# Substitutions at the interface of a nanobody with a carboxypeptidase-like protein

The target was a carboxypeptidase-like protein from Hoylesella shahii.

Target sequence: MLLAGLFLVIGTALADDRFSGVVTASDTGEPIVGATVKVVGTTLGTVTDLDGKFFIDAPDGAKLEISYVGMTSKTLKAAKQMNIKLEPNSKVLEEVGVMGYGNFIEYGC

Starting nanobody, numbered sequentially along the chain: QVQLQESGGGLVQAGGSLRLSCAASGRDFRFYAMGWYRQAPGKEREFVATINTIGNTNYADSVKGRFTISRDNAKNTVYLQMNSLKPEDTAVYYCAAKRGFNIDDPLNDEFYKYWGQGTQVTVSS

Co-folded model of the target and the binder:
């Protein structure tokens, strides 16, 4: 509950450098609102805001999984000021195209 | 680092209402999940309510239907509206914050990193 070892006793374990970034779509360059950013192997996560931005109190050495409907997920080592580009899932596009219905809805919006 | 200051506590009769406020210092408030916890004398601190960065809320069973958590990102403030207060609600109420939340089960979000100093709520019979 308290700051993990707060006081001076565990200072290096409490060096919570901000981990942050922006998530954009590789094809349009637009920010992705509501993309999931999750610390791999834990329940800790967050979602991107209206500018595609996120901040997360992840431990040092953590890996982040970034995902969004219709996009191929990425797993990256957490860092400050990450620039994350997600690519559309090509299998979704192929399945829609086979039905003779090729349009913008394959991105889920 | 965010700093939190609660206000709005006091003495109220059973059946009454209070609104608690928690002012957060800093420019990153919209990225913090926020929560209210309480601790009565001789008891462990217990969960009351949370609100995450996308507006999802969660409540302890003992307060559902009576308490409402809300946030105003423009004012860097989270609120707890407490209606139909009972003597059992008497406690020190703490505001809590973290960047991130339990993405797999937002209703069971327990880990909070930053804490205020608390505000006393006393509900008399």
């Amino acid at each position: 509950m308290l700051l993990a070892g707060l006081f001076l006793v565990i200072g290096t374990a409490l060096a919570d450098d901000r981990f942050s970034g922006v998530v954009t779509a590789s094809d349009t360059g637009e920010p992705i609102v509501g993309a999931t950013v999750k610390v791999v192997g834990t329940t800790l996560g967050t979602v991107t805001d209206l500018d595609g931005k996120f901040f997360i109190d992840a431990p040092d050495g953590a890996k982040l999984e970034i995902s969004y409907v219709g996009m191929t997920s990425k797993t990256l080592k957490a860092a400050k000021q990450m620039n994350i580009k997600l690519e559309p899932n090509s299998k979704v596009l192929e399945e829609v195209g086979v039905m003779g219905y090729g349009n913008f809805i394959e991105y889920g919006c | 680092q965010v700093q939190l200051q609660e206000s709005g506590g006091g003495l109220v009769q059973a059946g009454g209402s209070l609104r608690l406020s928690c002012a957060a210092s800093g420019r990153d408030f919209r990225f913090y999940a926020m929560g209210w916890y309480r601790q009565a004398p001789g008891k462990e601190r217990e969960f009351v309510a949370t609100i995450n960065t996308i507006g999802n809320t969660n409540y302890a069973d003992s307060v559902k239907g009576r308490f409402t958590i809300s946030r105003d990102n423009a004012k860097n403030t989270v609120y707890l509206q407490m209606n139909s207060l009972k003597p059992e609600d008497t406690a020190v109420y703490y505001c809590a914050a973290k960047r991130g939340f339990n993405i797999d089960d937002p209703l069971n979000d327990e880990f909070y990193k930053y804490w205020g100093q608390g505000t006393q709520v006393t509900v008399s019979s």

All structures and effects on binding were predicted computationally rather than measured.

## CDR1 and CDR3 on the target strands

Predicted binding of candidate 1, F31R+I103L, was far worse than that of its parent, the starting nanobody. Binder F31 had rested against target D49, K53, F54 and F55, and binder I103 against target T36, K38, G45 and T46. The candidate had no reliable placement, so its new contacts were unknown. Arginine near target K53 may have been repelled, but its effect could not be separated from that of the leucine.

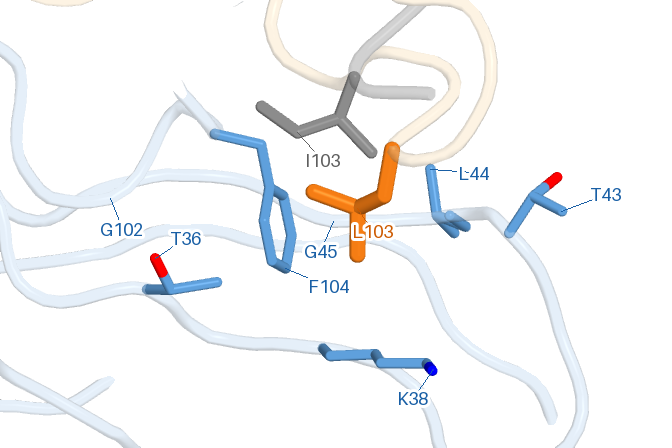
I103L is shown with target T36, K38, T43, L44 and G45, with the old side chain gray, the new one orange and target residues blue. These views use one predicted model apiece and draw its polar contacts as dashes; a bond that most other predictions lack is treated as absent in the text.

In candidate 2, the starting nanobody was altered by F31Q+F101Y, and its modelled grip was greatly loosened. Glutamine removed the ring that had met target F54 and F55. Tyrosine added a hydroxyl to binder F101, which had touched target T46 and shared a backbone hydrogen bond with target G45. No dependable complex emerged to show which change mattered.

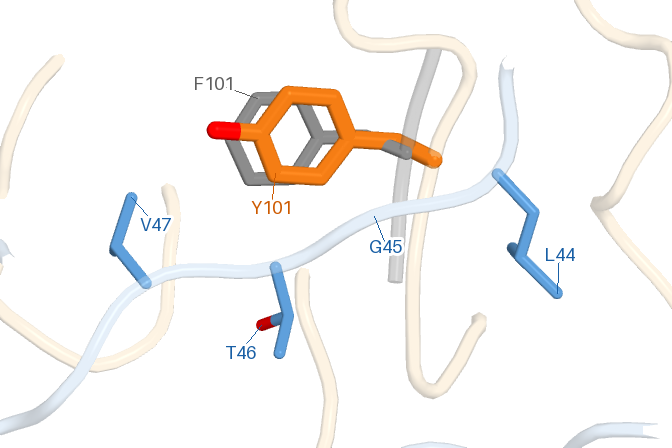
F101Y is shown with target L44, G45, T46 and V47.

For candidate 3, F31S+G100T, the predicted effect was favorable for binding. Binder S31 gave up the ring's contacts with target K53 and F54, but stayed against target F55 and hydrogen-bonded to target D49. Binder G100 had only grazed the surface, whereas T100 lay against target L44 and hydrogen-bonded to the backbone of target D57. Small hydroxyl side chains thus appeared to suit both sites, although neither substitution was tested alone.

The nanobody also shifted. Binder D28 gained a salt bridge to target K53, and binder T53 and I54 reached target D49 and V33, respectively. Binder R30 lost its salt bridge to target D49, while binder R99 lost its packing with target I56 and its backbone pairing with target D57. This candidate became the parent.

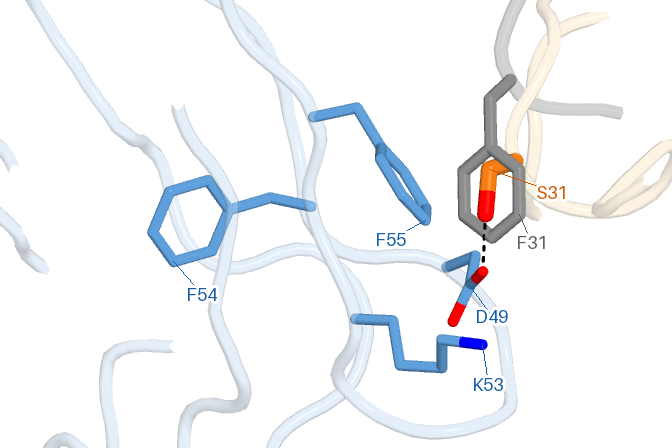
F31S is shown with target D49, K53, F54 and F55.

## Charged residues around the strands

Computed binding after R99V+F101M, candidate 4, was much worse than that of the new parent. Binder R99 had formed a salt bridge with target D17 and leaned on target F55. Valine offered neither the charge nor the reach, and methionine replaced the ring beside target T46 with a flexible chain. Either change could have explained why no trustworthy binding position was found.

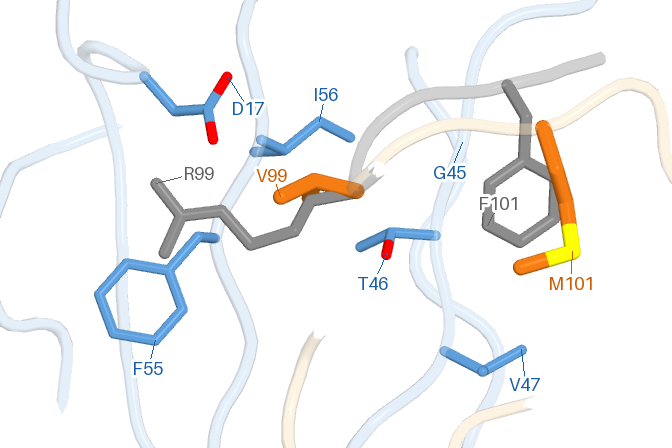
R99V+F101M is overlaid on the parent's pose, with target D17, G45, T46 and F55.

Candidate 5 carried D28L+R30L+Y114R, which sharply loosened the predicted grip. Binder D28 and R30 had formed salt bridges with target K53 and D51, respectively, whereas binder Y114 had merely brushed target A15. Leucine could not preserve either charge pair, a plausible cause, although the complex was too uncertain to confirm this or to exclude an effect of the new arginine.

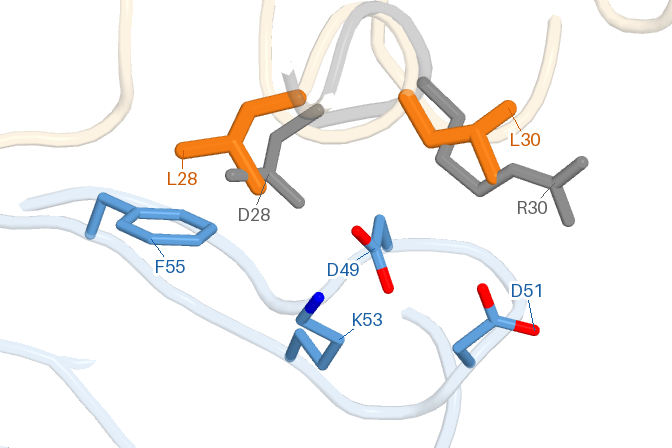
D28L+R30L is overlaid on the parent's pose, with target D49, D51, K53 and F55.

The effect of S31W+D104Q, candidate 6, was predicted to be strongly unfavorable. Tryptophan put a bulky ring where binder S31 had hydrogen-bonded to target D49, and glutamine removed the charge with which binder D104 had paired with target K38. Crowding at position 31 was one possible explanation, but the nanobody could not be positioned with confidence.

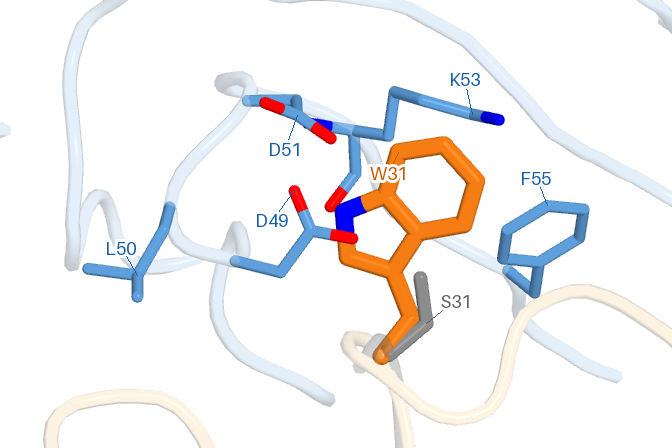
S31W is overlaid on the parent's pose, with target D49, D51, K53 and F55.

With T53D+N102D, candidate 7 was expected to bind far worse than the parent. Binder T53 had sat against target D49, and binder N102 had lightly touched target T43. The new arrangement was unresolved, though a carboxylate at position 53 could have been repelled by the neighboring target aspartate.

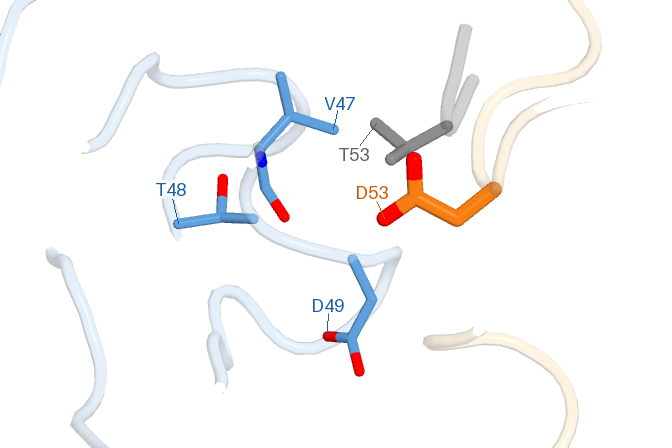
T53D is shown with target V47, T48 and D49.

## CDR3 and the target segment from T43 to T46

In candidate 8, the parent was altered by T100A+F101Y, and its computed hold was greatly weakened. Alanine lacked the hydroxyl that had linked binder T100 to the backbone of target D57, and offered less surface to target L44. Tyrosine enlarged the ring beside target T46. Without a credible model of the complex, the contributions remained unclear.

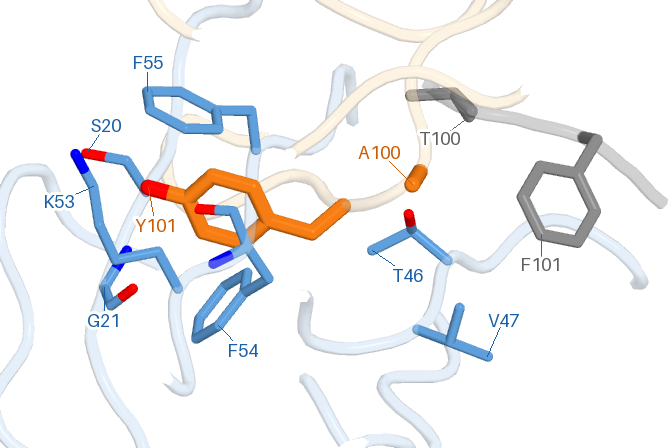
T100A+F101Y is overlaid on the parent's pose, with target T46, V47, F54 and F55.

For candidate 9, F101Y+I103L+D104Y, the modelled effect on binding was favorable. Binder Y101 kept the backbone hydrogen bond to target G45, though it no longer packed against target T46 in this model. Binder L103 kept its backbone bond to target T43 and its contacts with target K38, G45 and T46, while exchanging target T36 for L44. Binder Y104 rested on target T43 and gave up the salt bridge to target K38, and binder F111 came into contact with target L44.

Packing around an unchanged backbone pairing apparently made up for the lost salt bridge, although no single substitution could be credited. F101Y and I103L had both appeared in earlier, poorer candidates, so those results had not ruled out either residue. This candidate became the parent.

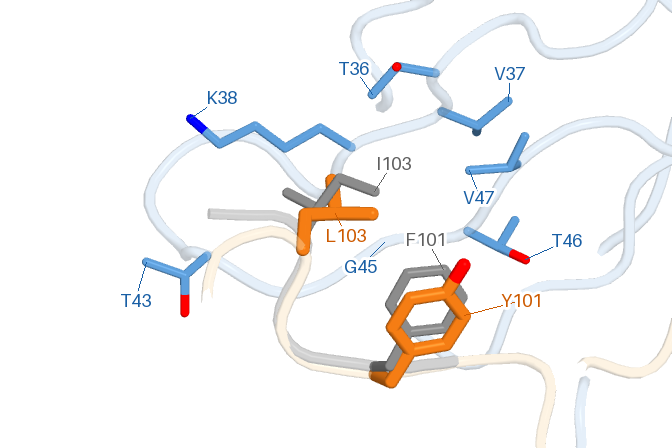
F101Y+I103L is shown with target T36, K38, T43, G45 and T46.

Predicted binding after K98G+N108D, candidate 10, was far worse than that of this parent. Neither binder residue had been in steady contact with the target, and the candidate had no well-defined placement, so contacts did not explain the result. An indirect effect on the shape of CDR3 was possible, since glycine makes a backbone more flexible.

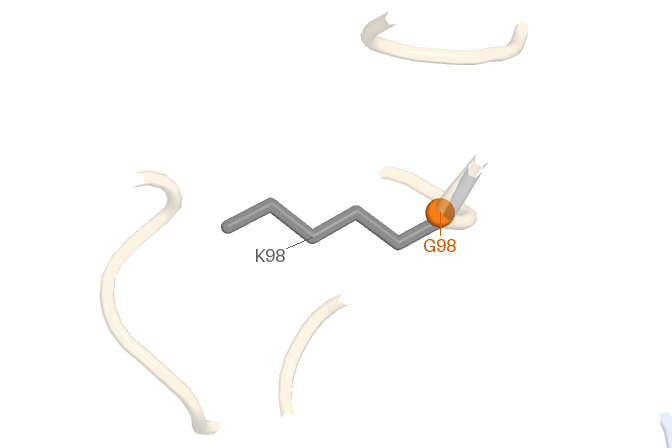
K98G is overlaid on the parent's pose, with no target residue near enough to be drawn.

## Polar contacts of CDR1 and CDR3

Candidate 11 introduced R99E+Y104N, and the modelled grip was thereby much loosened. Glutamate reversed the charge of binder R99, the salt-bridge partner of target D17, while asparagine removed the binder ring lying on target T43. Repulsion from the acidic target loop was a reasonable inference, although no reliable complex was obtained.

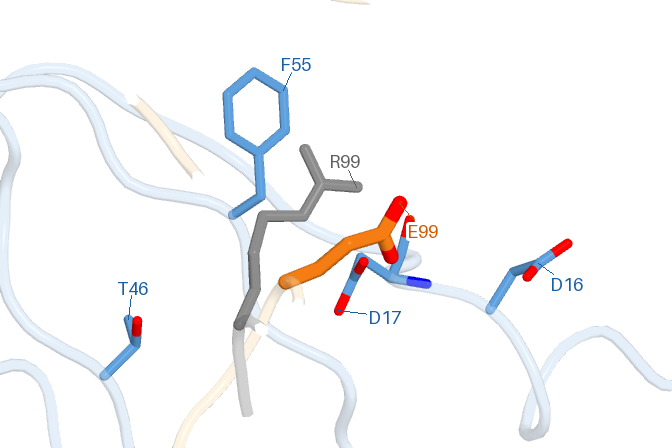
R99E is overlaid on the parent's pose, with target D16, D17, T46 and F55.

The computed effect of S31D+Y104N, candidate 12, was highly unfavorable for binding. Unlike the hydroxyl of binder S31, a charged aspartate side chain could not donate a hydrogen bond to target D49 and might have repelled it. The bound geometry was uncertain, however, and Y104N was shared with the preceding candidate, so it could have contributed to both results.

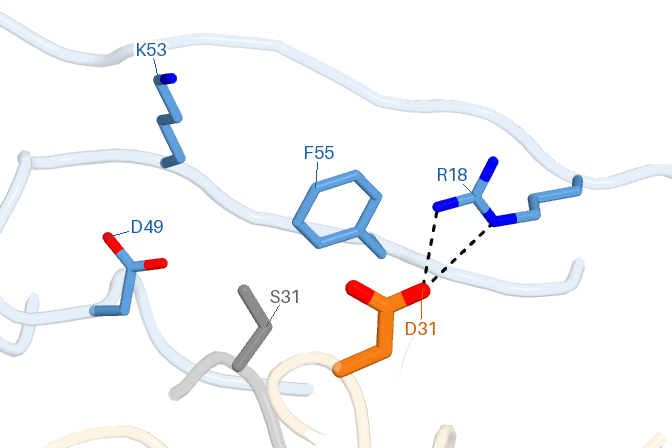
S31D is shown with target R18, D49, K53 and F55.

After S31H+R99G+Y104S, candidate 13 was predicted to bind much more weakly than the parent. The substitutions replaced the serine bonded to target D49, the arginine paired with target D17 and the tyrosine against target T43. With both loops changed and no convincing placement, the loss could not be assigned to one position.

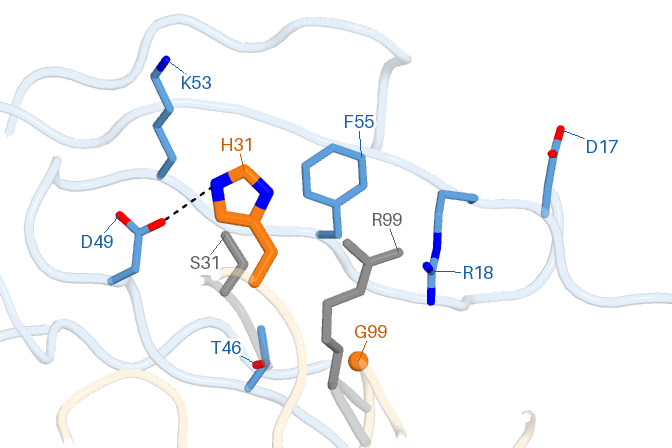
S31H+R99G is shown with target D17, T46, D49 and F55.

In candidate 14, the parent was altered by R99V+L103E, which severely loosened its expected grip. Valine again removed the charge facing target D17. Glutamate put a carboxylate where binder L103 had fitted among target K38, L44, G45 and T46. Despite the nearby lysine, partial burial of that charge may have been costly, but the model was too doubtful to tell.

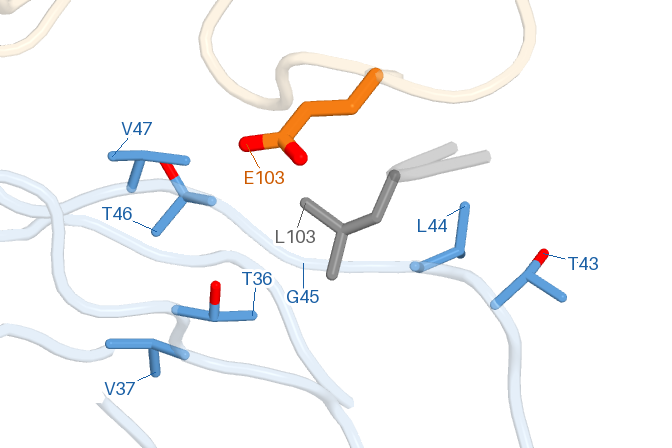
L103E is overlaid on the parent's pose, with target T36, T43, L44, G45 and T46.

For candidate 15, T100K+L103P, the predicted effect was strongly unfavorable. In this parent, binder T100 had hydrogen-bonded to target D17 and the backbone of target D57. Lysine complemented those acidic residues in charge but may have been too long. Proline, lacking an amide hydrogen, could have disrupted the backbone pairing of binder residue 103 with target T43. No secure pose was available to check either inference.

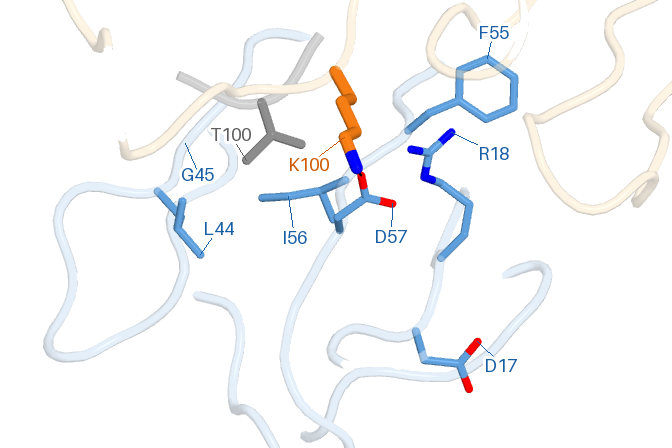
T100K is shown with target D17, L44, I56 and D57.

Modelled binding after R30Y+N102Q, candidate 16, was far below that of the parent. Binder R30 had formed a salt bridge with target D51, and binder N102 a hydrogen bond with target T43. Tyrosine removed the charge, and the extra methylene of glutamine may have displaced the amide from its partner. The candidate's own contacts could not be established.

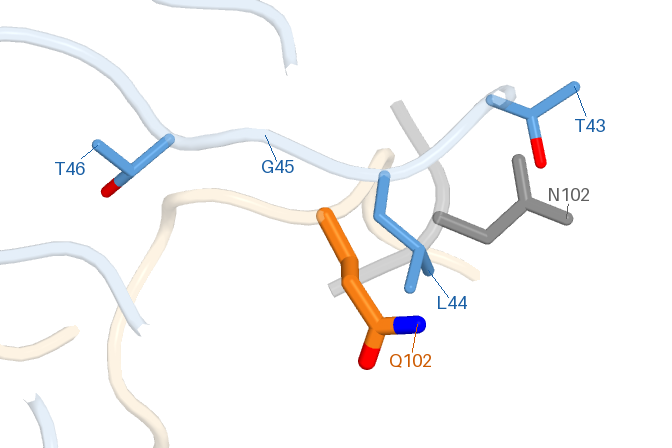
N102Q is overlaid on the parent's pose, with target T43, L44, G45 and T46.

## The CDR3 flank and CDR2

Candidate 17 carried L107G+F111Y, and its predicted grip was thereby tightened. Binder position 107 made no persistent target contact as either leucine or glycine, and binder Y111 lay against target L44 as the phenylalanine had. Elsewhere, binder T100 gained packing with target I56. A small adjustment of CDR3 may have been responsible, since contacts at the substituted positions did not explain the gain. This candidate became the parent.

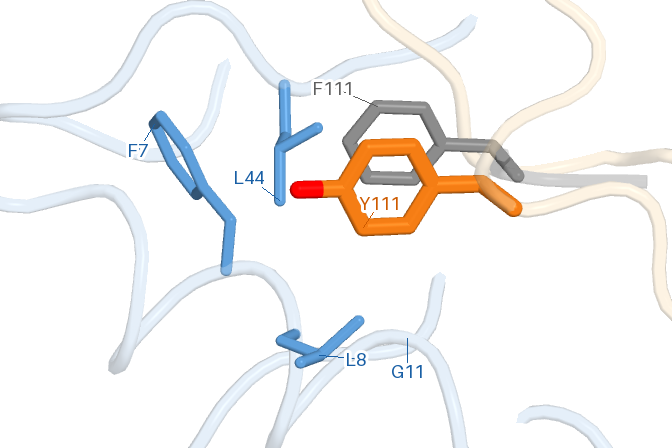
F111Y is shown with target F7, L8, G11 and L44, with the earlier binder overlaid on the candidate's pose.

The computed effect of N52D+T53V+E110K, candidate 18, was roughly neutral for binding. Binder T53 had hydrogen-bonded to the backbone of target V47 and T48 and touched target D49. Valine, similar in shape but without the hydroxyl, lost those bonds and packed against target V47 and D49, perhaps in compensation. Binder positions 52 and 110 had no steady target contact before or after their changes in charge. The parent was retained.

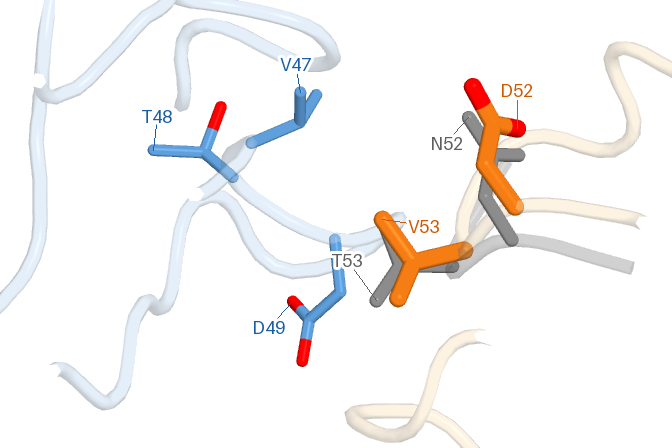
N52D+T53V is shown with target V47, T48 and D49.

Predicted binding after R27S+I54M, candidate 19, was worse than that of the parent. Binder position 27 had no lasting target contact with either side chain. Binder M54 kept the isoleucine's contacts with target V33 and G34 but traded target D49 and L50 for V47, and the nanobody moved. Binder R30 gained a salt bridge to target D49 but approached the like charge of target K53, and binder R99 met target R18. Binder D28 left target F55, while binder T53 lost its bond to the target T48 backbone and its contact with target D49. Branched isoleucine may have seated CDR2 better, although I54M was not tested alone. Neither substitution was kept.

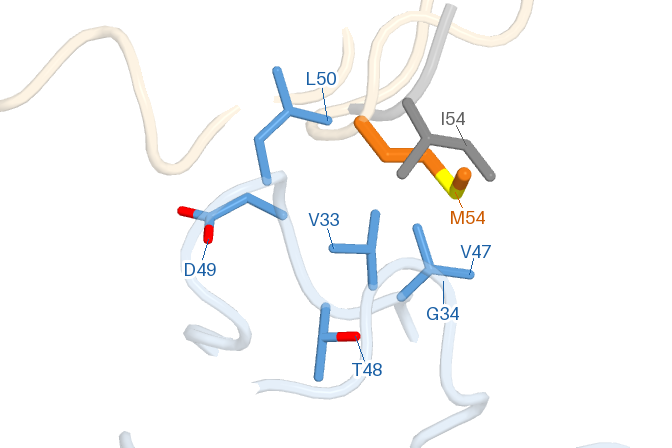
I54M is shown with target V33, G34, V47, D49 and L50.

## The whole interface

Candidate 17 was the best design overall and was predicted to bind far better than the starting nanobody, with a confidently modelled interface. It carried F31S+G100T+F101Y+I103L+D104Y+L107G+F111Y.

Final sequence: QVQLQESGGGLVQAGGSLRLSCAASGRDFRSYAMGWYRQAPGKEREFVATINTIGNTNYADSVKGRFTISRDNAKNTVYLQMNSLKPEDTAVYYCAAKRTYNLYDPGNDEYYKYWGQGTQVTVSS

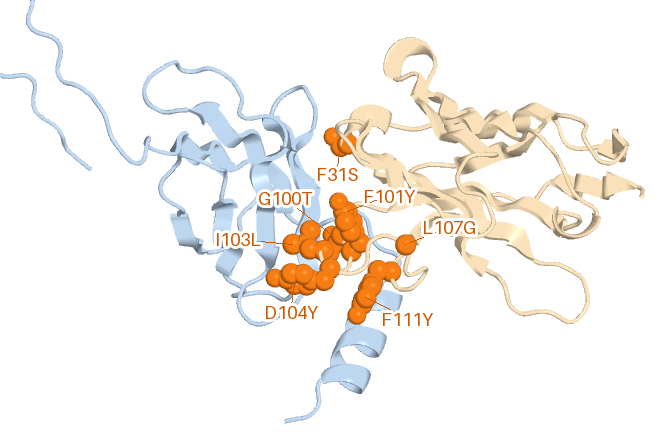
The final complex is shown with the target pale blue, the binder pale orange and side chains that differ from the start as orange spheres.

The predictions favored a CDR3 whose backbone paired with target G45 and T43 through binder positions 101 and 103. Around this pairing they favored aromatic residues at binder positions 101, 104 and 111, an aliphatic residue at 103 and a short amide at 102. Small hydroxyl side chains at binder positions 31 and 100 suited target D49 and the backbone of target D57. In CDR2, binder I54 supplied hydrophobic packing, and position 53 accepted threonine or valine. Binder R30, R99 and K113 provided positive charge for target D51, D17 and D57.

The predictions disfavored combinations that removed binder R30 or R99, placed acids at binder positions 31 or 53 near target D49, enlarged S31, replaced T100, or put charge or proline at 103. CDR3 residues without target contacts were not necessarily free to change. Because every candidate combined substitutions, each of these preferences remained an inference.